Q: The target is the TnpV protein from Vagococcus: MEHSQLSVYETFNQISSSEEATIYWGKYGRLALSCLKEQAPDVYVKLVMTNKLTPWVHETNEWLTAHRLRLLNKALDAAPLPKEASIKEIADHHIKISASLEETITMELINKIQTTSFVSP

The starting minibinder is: SRPVDEILDFIEKAIKRVMKNHGHDKKIRKIMEKKVIKRAREMAEEKGIDDDIADVIIEVIKYLFKRIEERNQ

This is the structural model for those sequences.
């Protein structure tokens, strides 16, 4: 049985690493987890200790996945490819759009983490 | 020639083959789409392509197969 603050911390890290290794988070779930750990490590620990991390990460992944698709469709509608575009032209167009979308999504995610109340008074 | 271009060349050949041989069979097109995606991910890993770019390559494959589907309607 654990008997020290450091021992409890070590057990917590082992449990957290094991859960992370066994759960497929999705691309935006992994991004969300990384941003949460970096931007709000105290909230990260709280979510783990209260068993709320997995639901939050999953929900955030689903939200950002759907949001990215909406943004992509809008970008493609605003700058349509010609029907005769080559595969390389299509890929380059999608790469350019994707870089912009990922920047937007990352900033929106960080803002959500920083402005969301995870703690009630 | 970029490592991404090698993958795009593979995709182009695969798409042309699907359109020629399986363009009318939705079930086979779905199977072929999954196989092309799997191979493209393997190639991206072998070539050291960034995961974000690999994801865009997969997105392009899905886009191309969607265009084949729309063409057959």
């Amino acid at each position: 049985m654990e008997h020290s603050q450091l021992s409890v911390y070590e057990t917590f890290n082992q449990i957290s690493s094991s859960e992370e290794a066994t759960i497929y988070w999705g691309k935006y779930g992994r991004l969300a987890l990384s941003c949460l750990k970096e931007q709000a490590p105290d909230v990260y620990v709280k979510l783990v200790m209260t068993n709320k991390l997995t639901p939050w990460v999953h929900e955030t992944n689903e939200w950002l996945t759907a949001h990215r698709l909406r943004l992509l469709n809008k970008a493609l509608d605003a700058a349509p490819l010609p029907k005769e575009a080559s595969i390389k032209e299509i890929a380059d167009h999608h790469i350019k759009i994707s870089a912009s979308l990922e920047e937007t999504i990352t900033m929106e995610l960080i803002n959500k983490i920083q402005t969301t109340s995870f703690v009630s008074p | 020639s970029r490592p991404v271009d090698e993958i795009l060349d593979f995709i182009e050949k695969a798409i042309k083959r699907v359109m020629k041989n399986h363009g009318h069979d939705k079930k086979i097109r779905k199977i072929m789409e999954k196989k092309v995606i799997k191979r493209a991910r393997e190639m991206a890993e072998e070539k050291g392509i960034d995961d974000d770019i690999a994801d865009v390559i997969i997105e392009v494959i899905k886009y191309l197969f969607k265009r084949i589907e729309e063409r057959n309607q």

A: All structures and binding effects here are computed rather than measured, and they may be mistaken.

Q: The first replacement is I11E, where the binder's Ile11 only grazes the target's Ile87. Is the predicted binder stronger or weaker?

A: Neither; it is predicted to be about equivalent, so the starting design stays. Glu11 also just brushes Ile87, perhaps too lightly for its charge to matter.

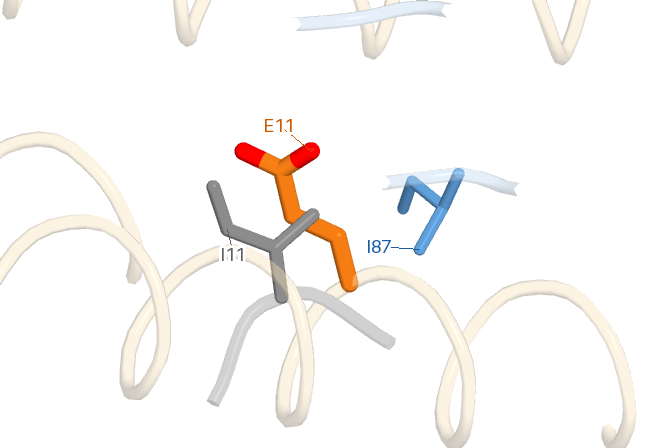
I11E beside the target's Ile87, with the old side chain gray, the new one orange and target residues blue. These views use one predicted model apiece and draw its polar contacts as dashes; the text goes by what most predictions agree on, which may be fewer bonds.

Q: The binder's Arg67, in helix 3, hydrogen-bonds to the backbone of the target's Lys83. Would R67M be expected to raise or lower binding?

A: It would likely leave predicted binding unchanged, and it is not kept. Methionine cannot donate that bond and finds no steady contact, suggesting the bond contributes little.

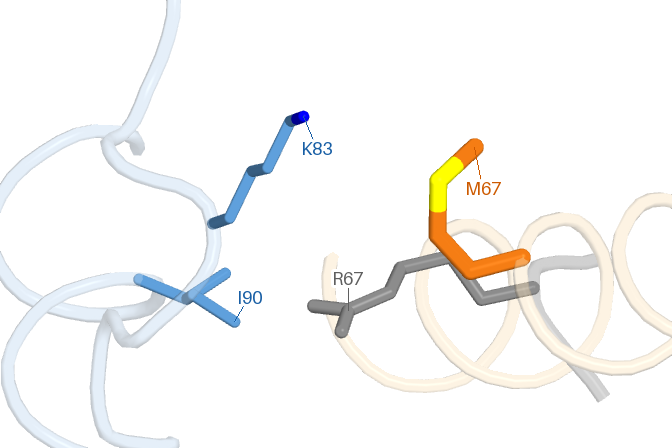
R67M with the target's Lys83 and Ile90.

Q: Leu8, in the binder's helix 1, rests against the target's Ile87, Lys88 and Ala91. What does L8Q do?

A: It greatly weakens predicted binding, and no reliable bound arrangement emerges. A polar amide is probably a poor partner for this largely nonpolar patch.

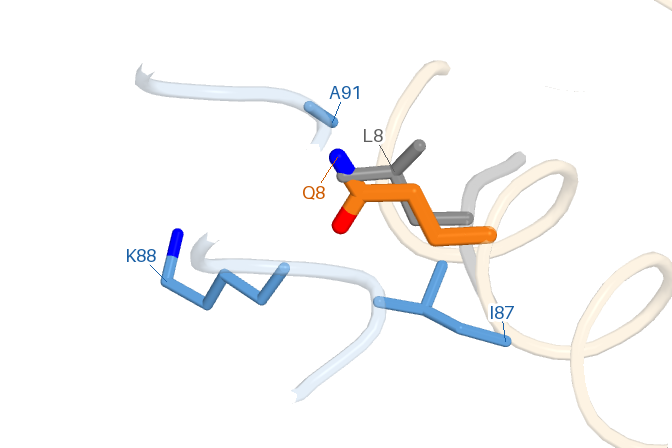
L8Q with the target's Ile87, Lys88 and Ala91.

Q: The binder's Glu59 forms a salt bridge with the target's Arg68, touches Leu72 and His94, and hydrogen-bonds to the latter. Is E59D plus R67Q, at the residue bonded to the target's Lys83, beneficial, detrimental or neutral?

A: Beneficial in the predictions, making this the best design so far. Asp59 keeps Arg68 and Leu72 but leaves His94, while Gln67 has no steady contact. The binder's Ile11 settles against the target's Ile87, and its Arg2 loses a salt bridge to the target's Asp92. The shorter acid may fit better, but neither replacement can be credited separately.

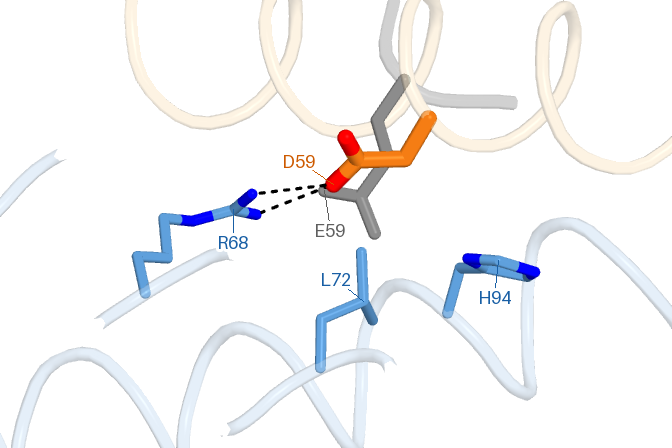
E59D with the target's Arg68, Leu72 and His94.

Q: The binder's Asp5 lies against the target's Lys88. Is D5E a favourable change?

A: It is predicted to be neutral and is not carried forward. Glu5 scarcely reaches Lys88, and the binder's Asp55 sits near the target's like-charged Glu102. Position 5 seems to accept either acid.

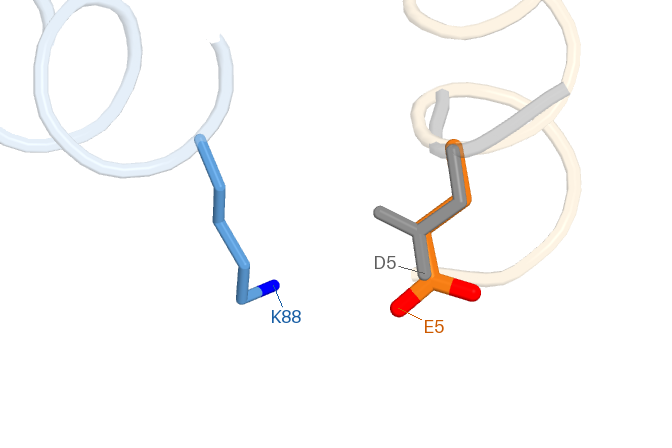
D5E with the target's Lys88.

Q: Is predicted binding preserved, improved or reduced by L8V, at the leucine touching the target's Ile87, Lys88 and Ala91?

A: Sharply reduced, by prediction. Val8 no longer reaches Ala91. The binder's Ile11 and Tyr63 lose the target's Ile87 and Leu81 respectively, although its Asp5 gains a salt bridge to Lys88. Being nonpolar is apparently not enough here; leucine's reach seems to matter too.

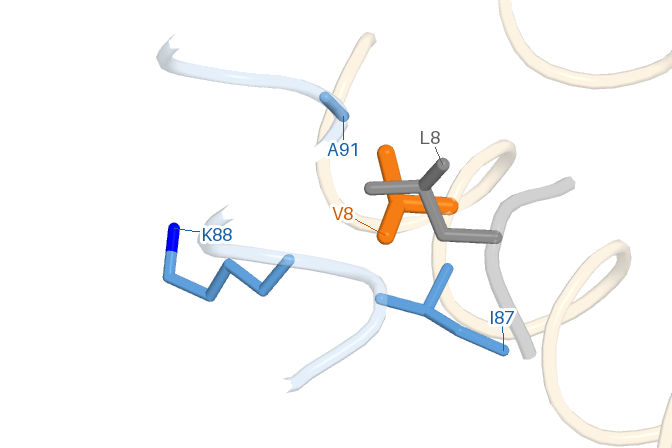
L8V with the target's Ile87, Lys88 and Ala91.

Q: L8I changes that same leucine, together with Y63F, where the binder's Tyr63 contacts the target's Leu81, Ile90 and His94. Is the modelled binder stronger or weaker?

A: A much weaker predicted binder. Ile8 loses the target's Ile87, as does the binder's Ile11, and Phe63 loses Leu81. The binder's Arg2 regains the target's Asp92 but approaches the positive Lys88. Either the altered branching or the missing hydroxyl could be responsible.

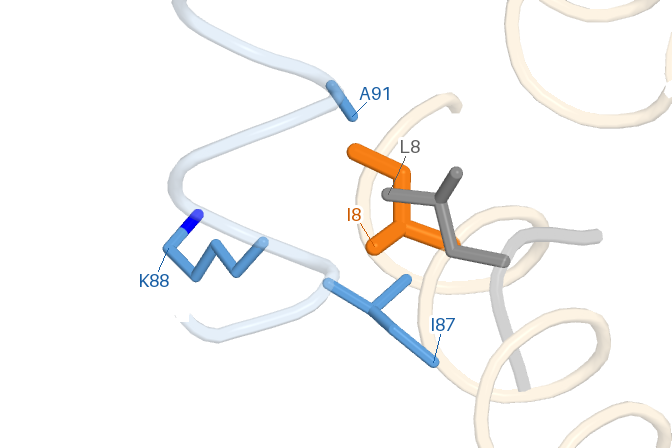
L8I with the target's Ile87, Lys88 and Ala91.

Q: The binder's Glu12 leans on the target's Ile87, while its Asp51 has no steady partner. Would E12I with D51N be expected to raise or lower binding?

A: It is predicted to lower it a great deal, and the complex cannot be modelled with confidence. Both replacements remove a negative charge, which may matter against a site rich in lysine and arginine, but their effects are not separable.

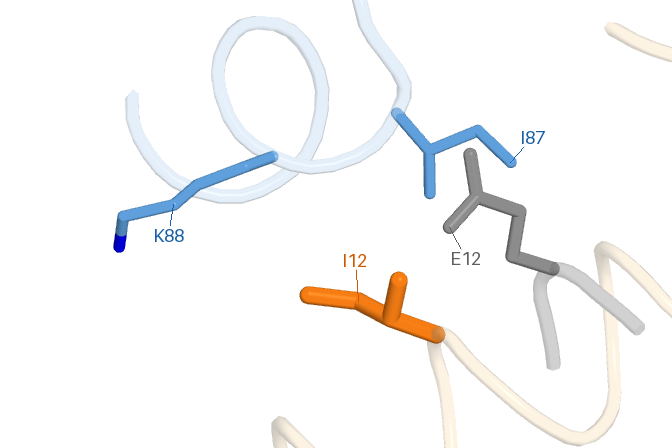
E12I with the target's Ile87 and Lys88.

Q: What does E12T do on its own, at that glutamate beside the target's Ile87?

A: It strongly weakens computed binding. Thr12 still touches Ile87, but the binder's Ile11 no longer does. Threonine and isoleucine are both uncharged and branch close to the backbone, so glutamate's charge or its greater comfort in a helix may be what counts.

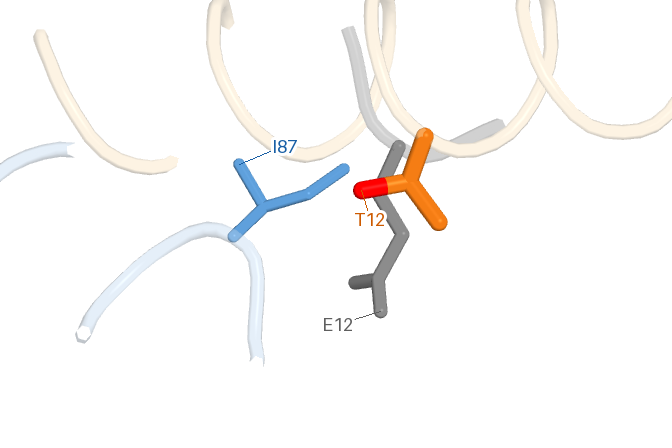
E12T with the target's Ile87.

Q: Val60, in the binder's helix 3, sits against the target's Ile90, Ala91 and His94. Which label suits V60I: beneficial, detrimental or neutral?

A: Beneficial, as modelled, and it joins the best design so far. Ile60 contacts Ala91 and His94, though not Ile90 in this model. The binder's Asp51 now touches the target's Lys27, while its Asp52 and Asp55 lie near the target's Glu102. The extra carbon may fill the space better, though the contacts do not establish that.

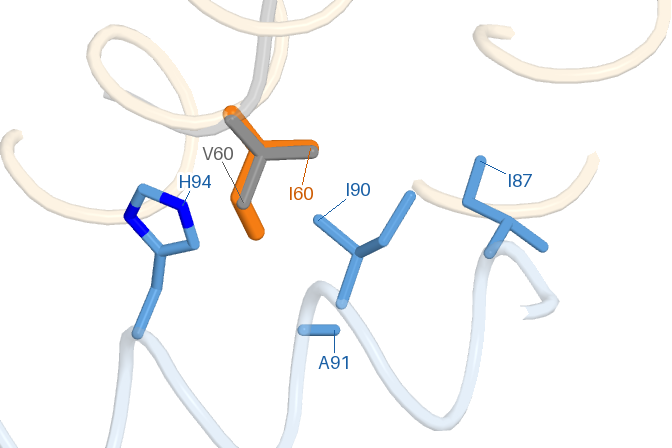
V60I with the target's Ile87, Ile90, Ala91 and His94.

Q: The binder's Phe65 makes no lasting contact with the target. Is F65N favourable?

A: Yes, it is predicted to be favourable, and it is carried forward into the best design so far. Asn65 has no steady target contact either, so the contacts do not explain the gain.

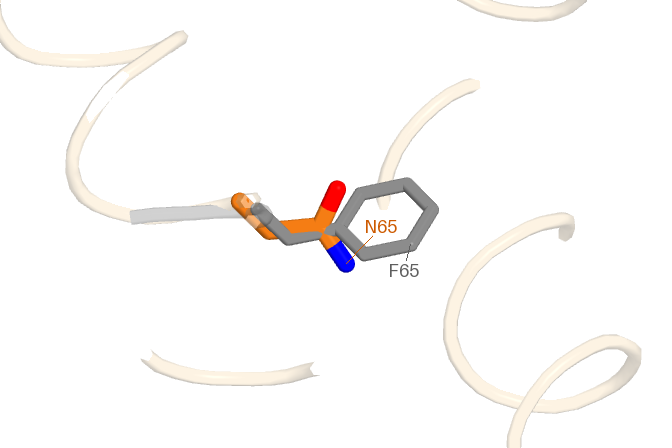
F65N, with no target residue close enough to be drawn.

Q: The binder's Asp51 touches the target's Lys27 and forms a salt bridge with Arg30. The binder's Val56 lies against the target's His94 and Ile95. Is computed binding preserved, improved or reduced by D51S with V56I?

A: Greatly reduced in the predictions. Ser51 loses both partners, while Ile56 keeps its own and adds the target's Ser98. The binder's Asp52 and Asp55 are no longer near the target's Glu102. A lost salt bridge or crowding at position 56 could each contribute.

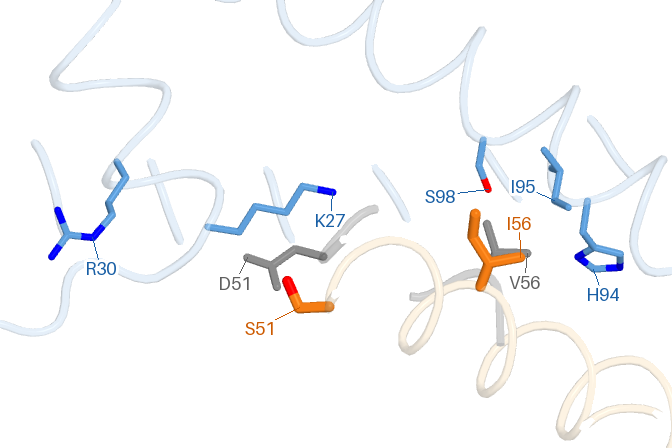
V56I and D51S with the target's Lys27, Arg30, His94, Ile95 and Ser98.

Q: The binder's Asp55 pairs with the target's Lys27 and lies near the negative Glu102. Is D55E predicted to give a stronger or weaker binder?

A: A far weaker one is predicted. Glu55 keeps both neighbours and adds a salt bridge to the target's Arg68. However, the binder's Ile11, Asp51 and Asp52 lose their packing against the target's Ile87, Lys27 and Glu102 respectively. Reaching Arg68 may shift the binder at the expense of its overall fit.

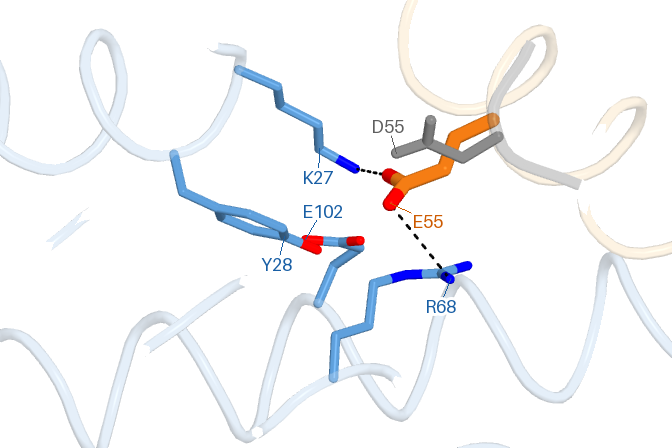
D55E with the target's Lys27, Tyr28, Arg68 and Glu102.

Q: The binder's Ile60 now contacts the target's Ile90, Ala91 and His94, and its Leu64 skims Ile87 and Ile90. Would I60R with L64P be expected to raise or lower binding?

A: It is predicted to lower it severely, with no dependable placement on the target. Arginine brings a long, charged side chain into a tight, largely nonpolar spot, and proline tends to break helices. Either could be enough.

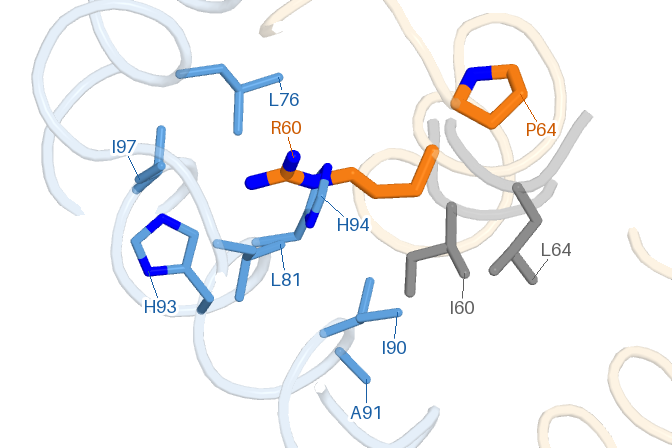
I60R and L64P laid onto the earlier design's pose, with the target's Leu76, Leu81, Ile90, Ala91, His93, His94 and Ile97.

Q: What does Y63N do, at the binder's tyrosine against the target's Leu81, Ile90 and His94?

A: It weakens predicted binding drastically, leaving the bound arrangement uncertain. A small, polar asparagine probably cannot cover the surface that the aromatic ring spans.

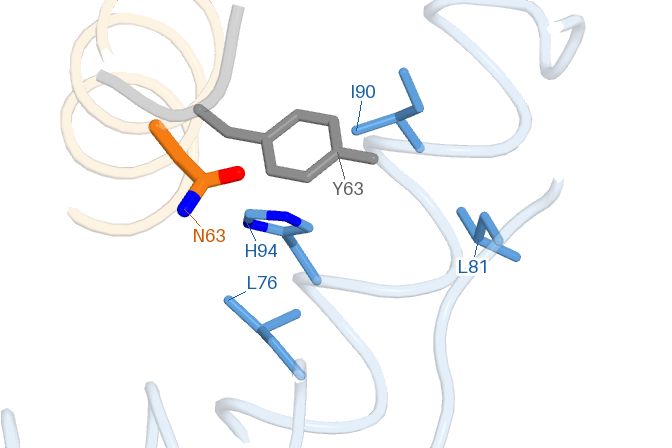
Y63N with the target's Leu76, Leu81, Ile90 and His94.

Q: Is I60Q, at the isoleucine meeting the target's Ile90, Ala91 and His94, beneficial, detrimental or neutral?

A: Highly detrimental by prediction, and no convincing complex emerges. With the helix spared any proline, a polar residue here is still enough for a large loss. Taken with valine and isoleucine, this suggests the position needs a nonpolar side chain.

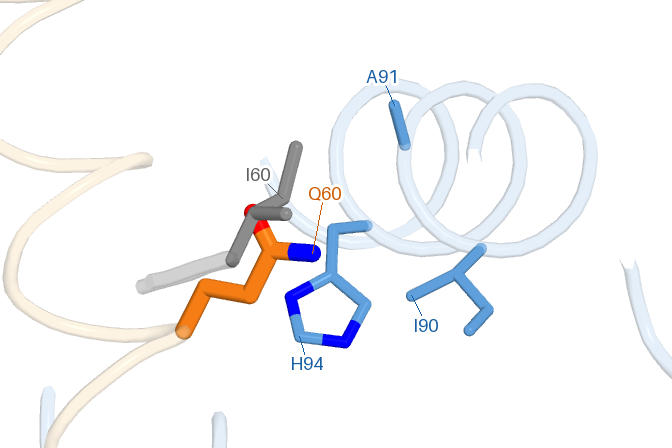
I60Q with the target's Ile90, Ala91 and His94.

Q: D55Y replaces the aspartate paired with the target's Lys27, and L64I the leucine skimming its Ile87 and Ile90. Is the combination favourable?

A: No, it is predicted to be unfavourable, though less so than D55E. Tyr55 trades the salt bridge for packing against Lys27 and Arg68. Ile64 rests on Ile87, and the binder's Arg71 hydrogen-bonds to the backbone of the target's Lys83. Both longer residues at position 55 reach Arg68 without a net gain, which hints that aspartate fits best, but L64I may share in this result.

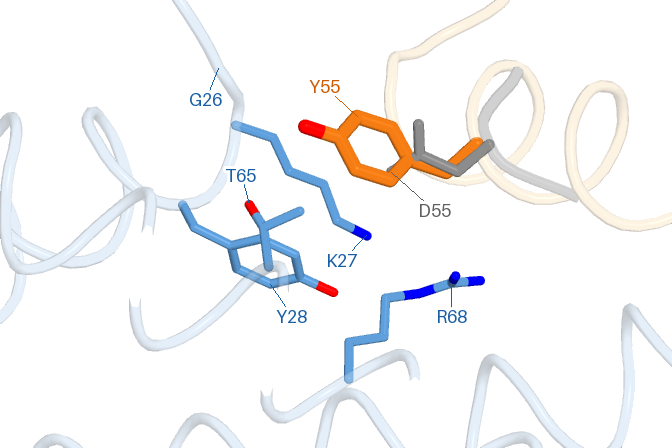
D55Y with the target's Gly26, Lys27, Tyr28, Thr65 and Arg68.

Q: Is predicted binding preserved, improved or reduced by V56I alone, at the valine against the target's His94 and Ile95?

A: Greatly reduced, as computed. Ile56 again adds the target's Ser98, and the binder's Asp51 loses the target's Lys27 and Arg30 despite being unchanged. The extra bulk may push this end of helix 3 out of position. V56I could therefore account for the earlier loss without D51S.

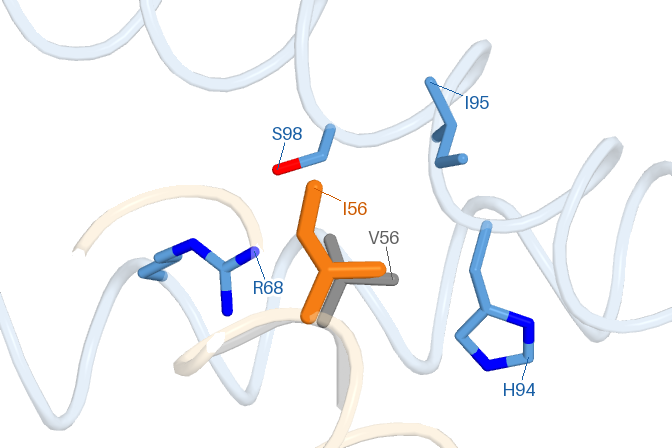
V56I with the target's Arg68, His94, Ile95 and Ser98.

Q: Which design is best overall?

A: The one carrying E59D, V60I, F65N and R67Q. It is predicted to bind far better than the start, with a confidently modelled interface.

Its sequence is: SRPVDEILDFIEKAIKRVMKNHGHDKKIRKIMEKKVIKRAREMAEEKGIDDDIADVIIDIIKYLNKQIEERNQ

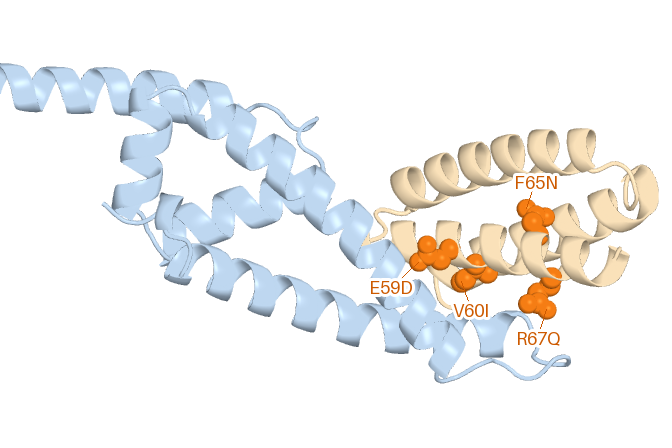
The whole final complex, with the target pale blue, the binder pale orange and side chains that differ from the start as orange spheres.

Q: What does this target want from a binder?

A: The predictions favour closely fitted side chains along the target's helix from Ile87 to Ile95. On the binder, that means leucine at 8 against Ile87 and Ala91, valine at 56 against His94 and Ile95, isoleucine at 60 against Ile90, Ala91 and His94, and tyrosine at 63 reaching Leu81. The binder's Glu12 is worth keeping beside Ile87. Size preferences are local, since changing valine to isoleucine helps at 60 and hurts at 56.

Around that core, the predictions favour short acids facing the target's positive residues: the binder's Asp51 with Arg30, Asp52 and Asp55 with Lys27, and Asp59 with Arg68, although not all are tested individually. Binder positions 5, 11 and 67 appear more tolerant, and asparagine is preferred to phenylalanine at 65 for reasons the interface does not reveal.

They argue against polar replacements at 8 and 60, smaller residues at 8 and 63, threonine at 12, extra length at 55 or 56, and probably proline within helix 3. An added contact or salt bridge is no assurance of better predicted binding when neighbouring contacts are lost.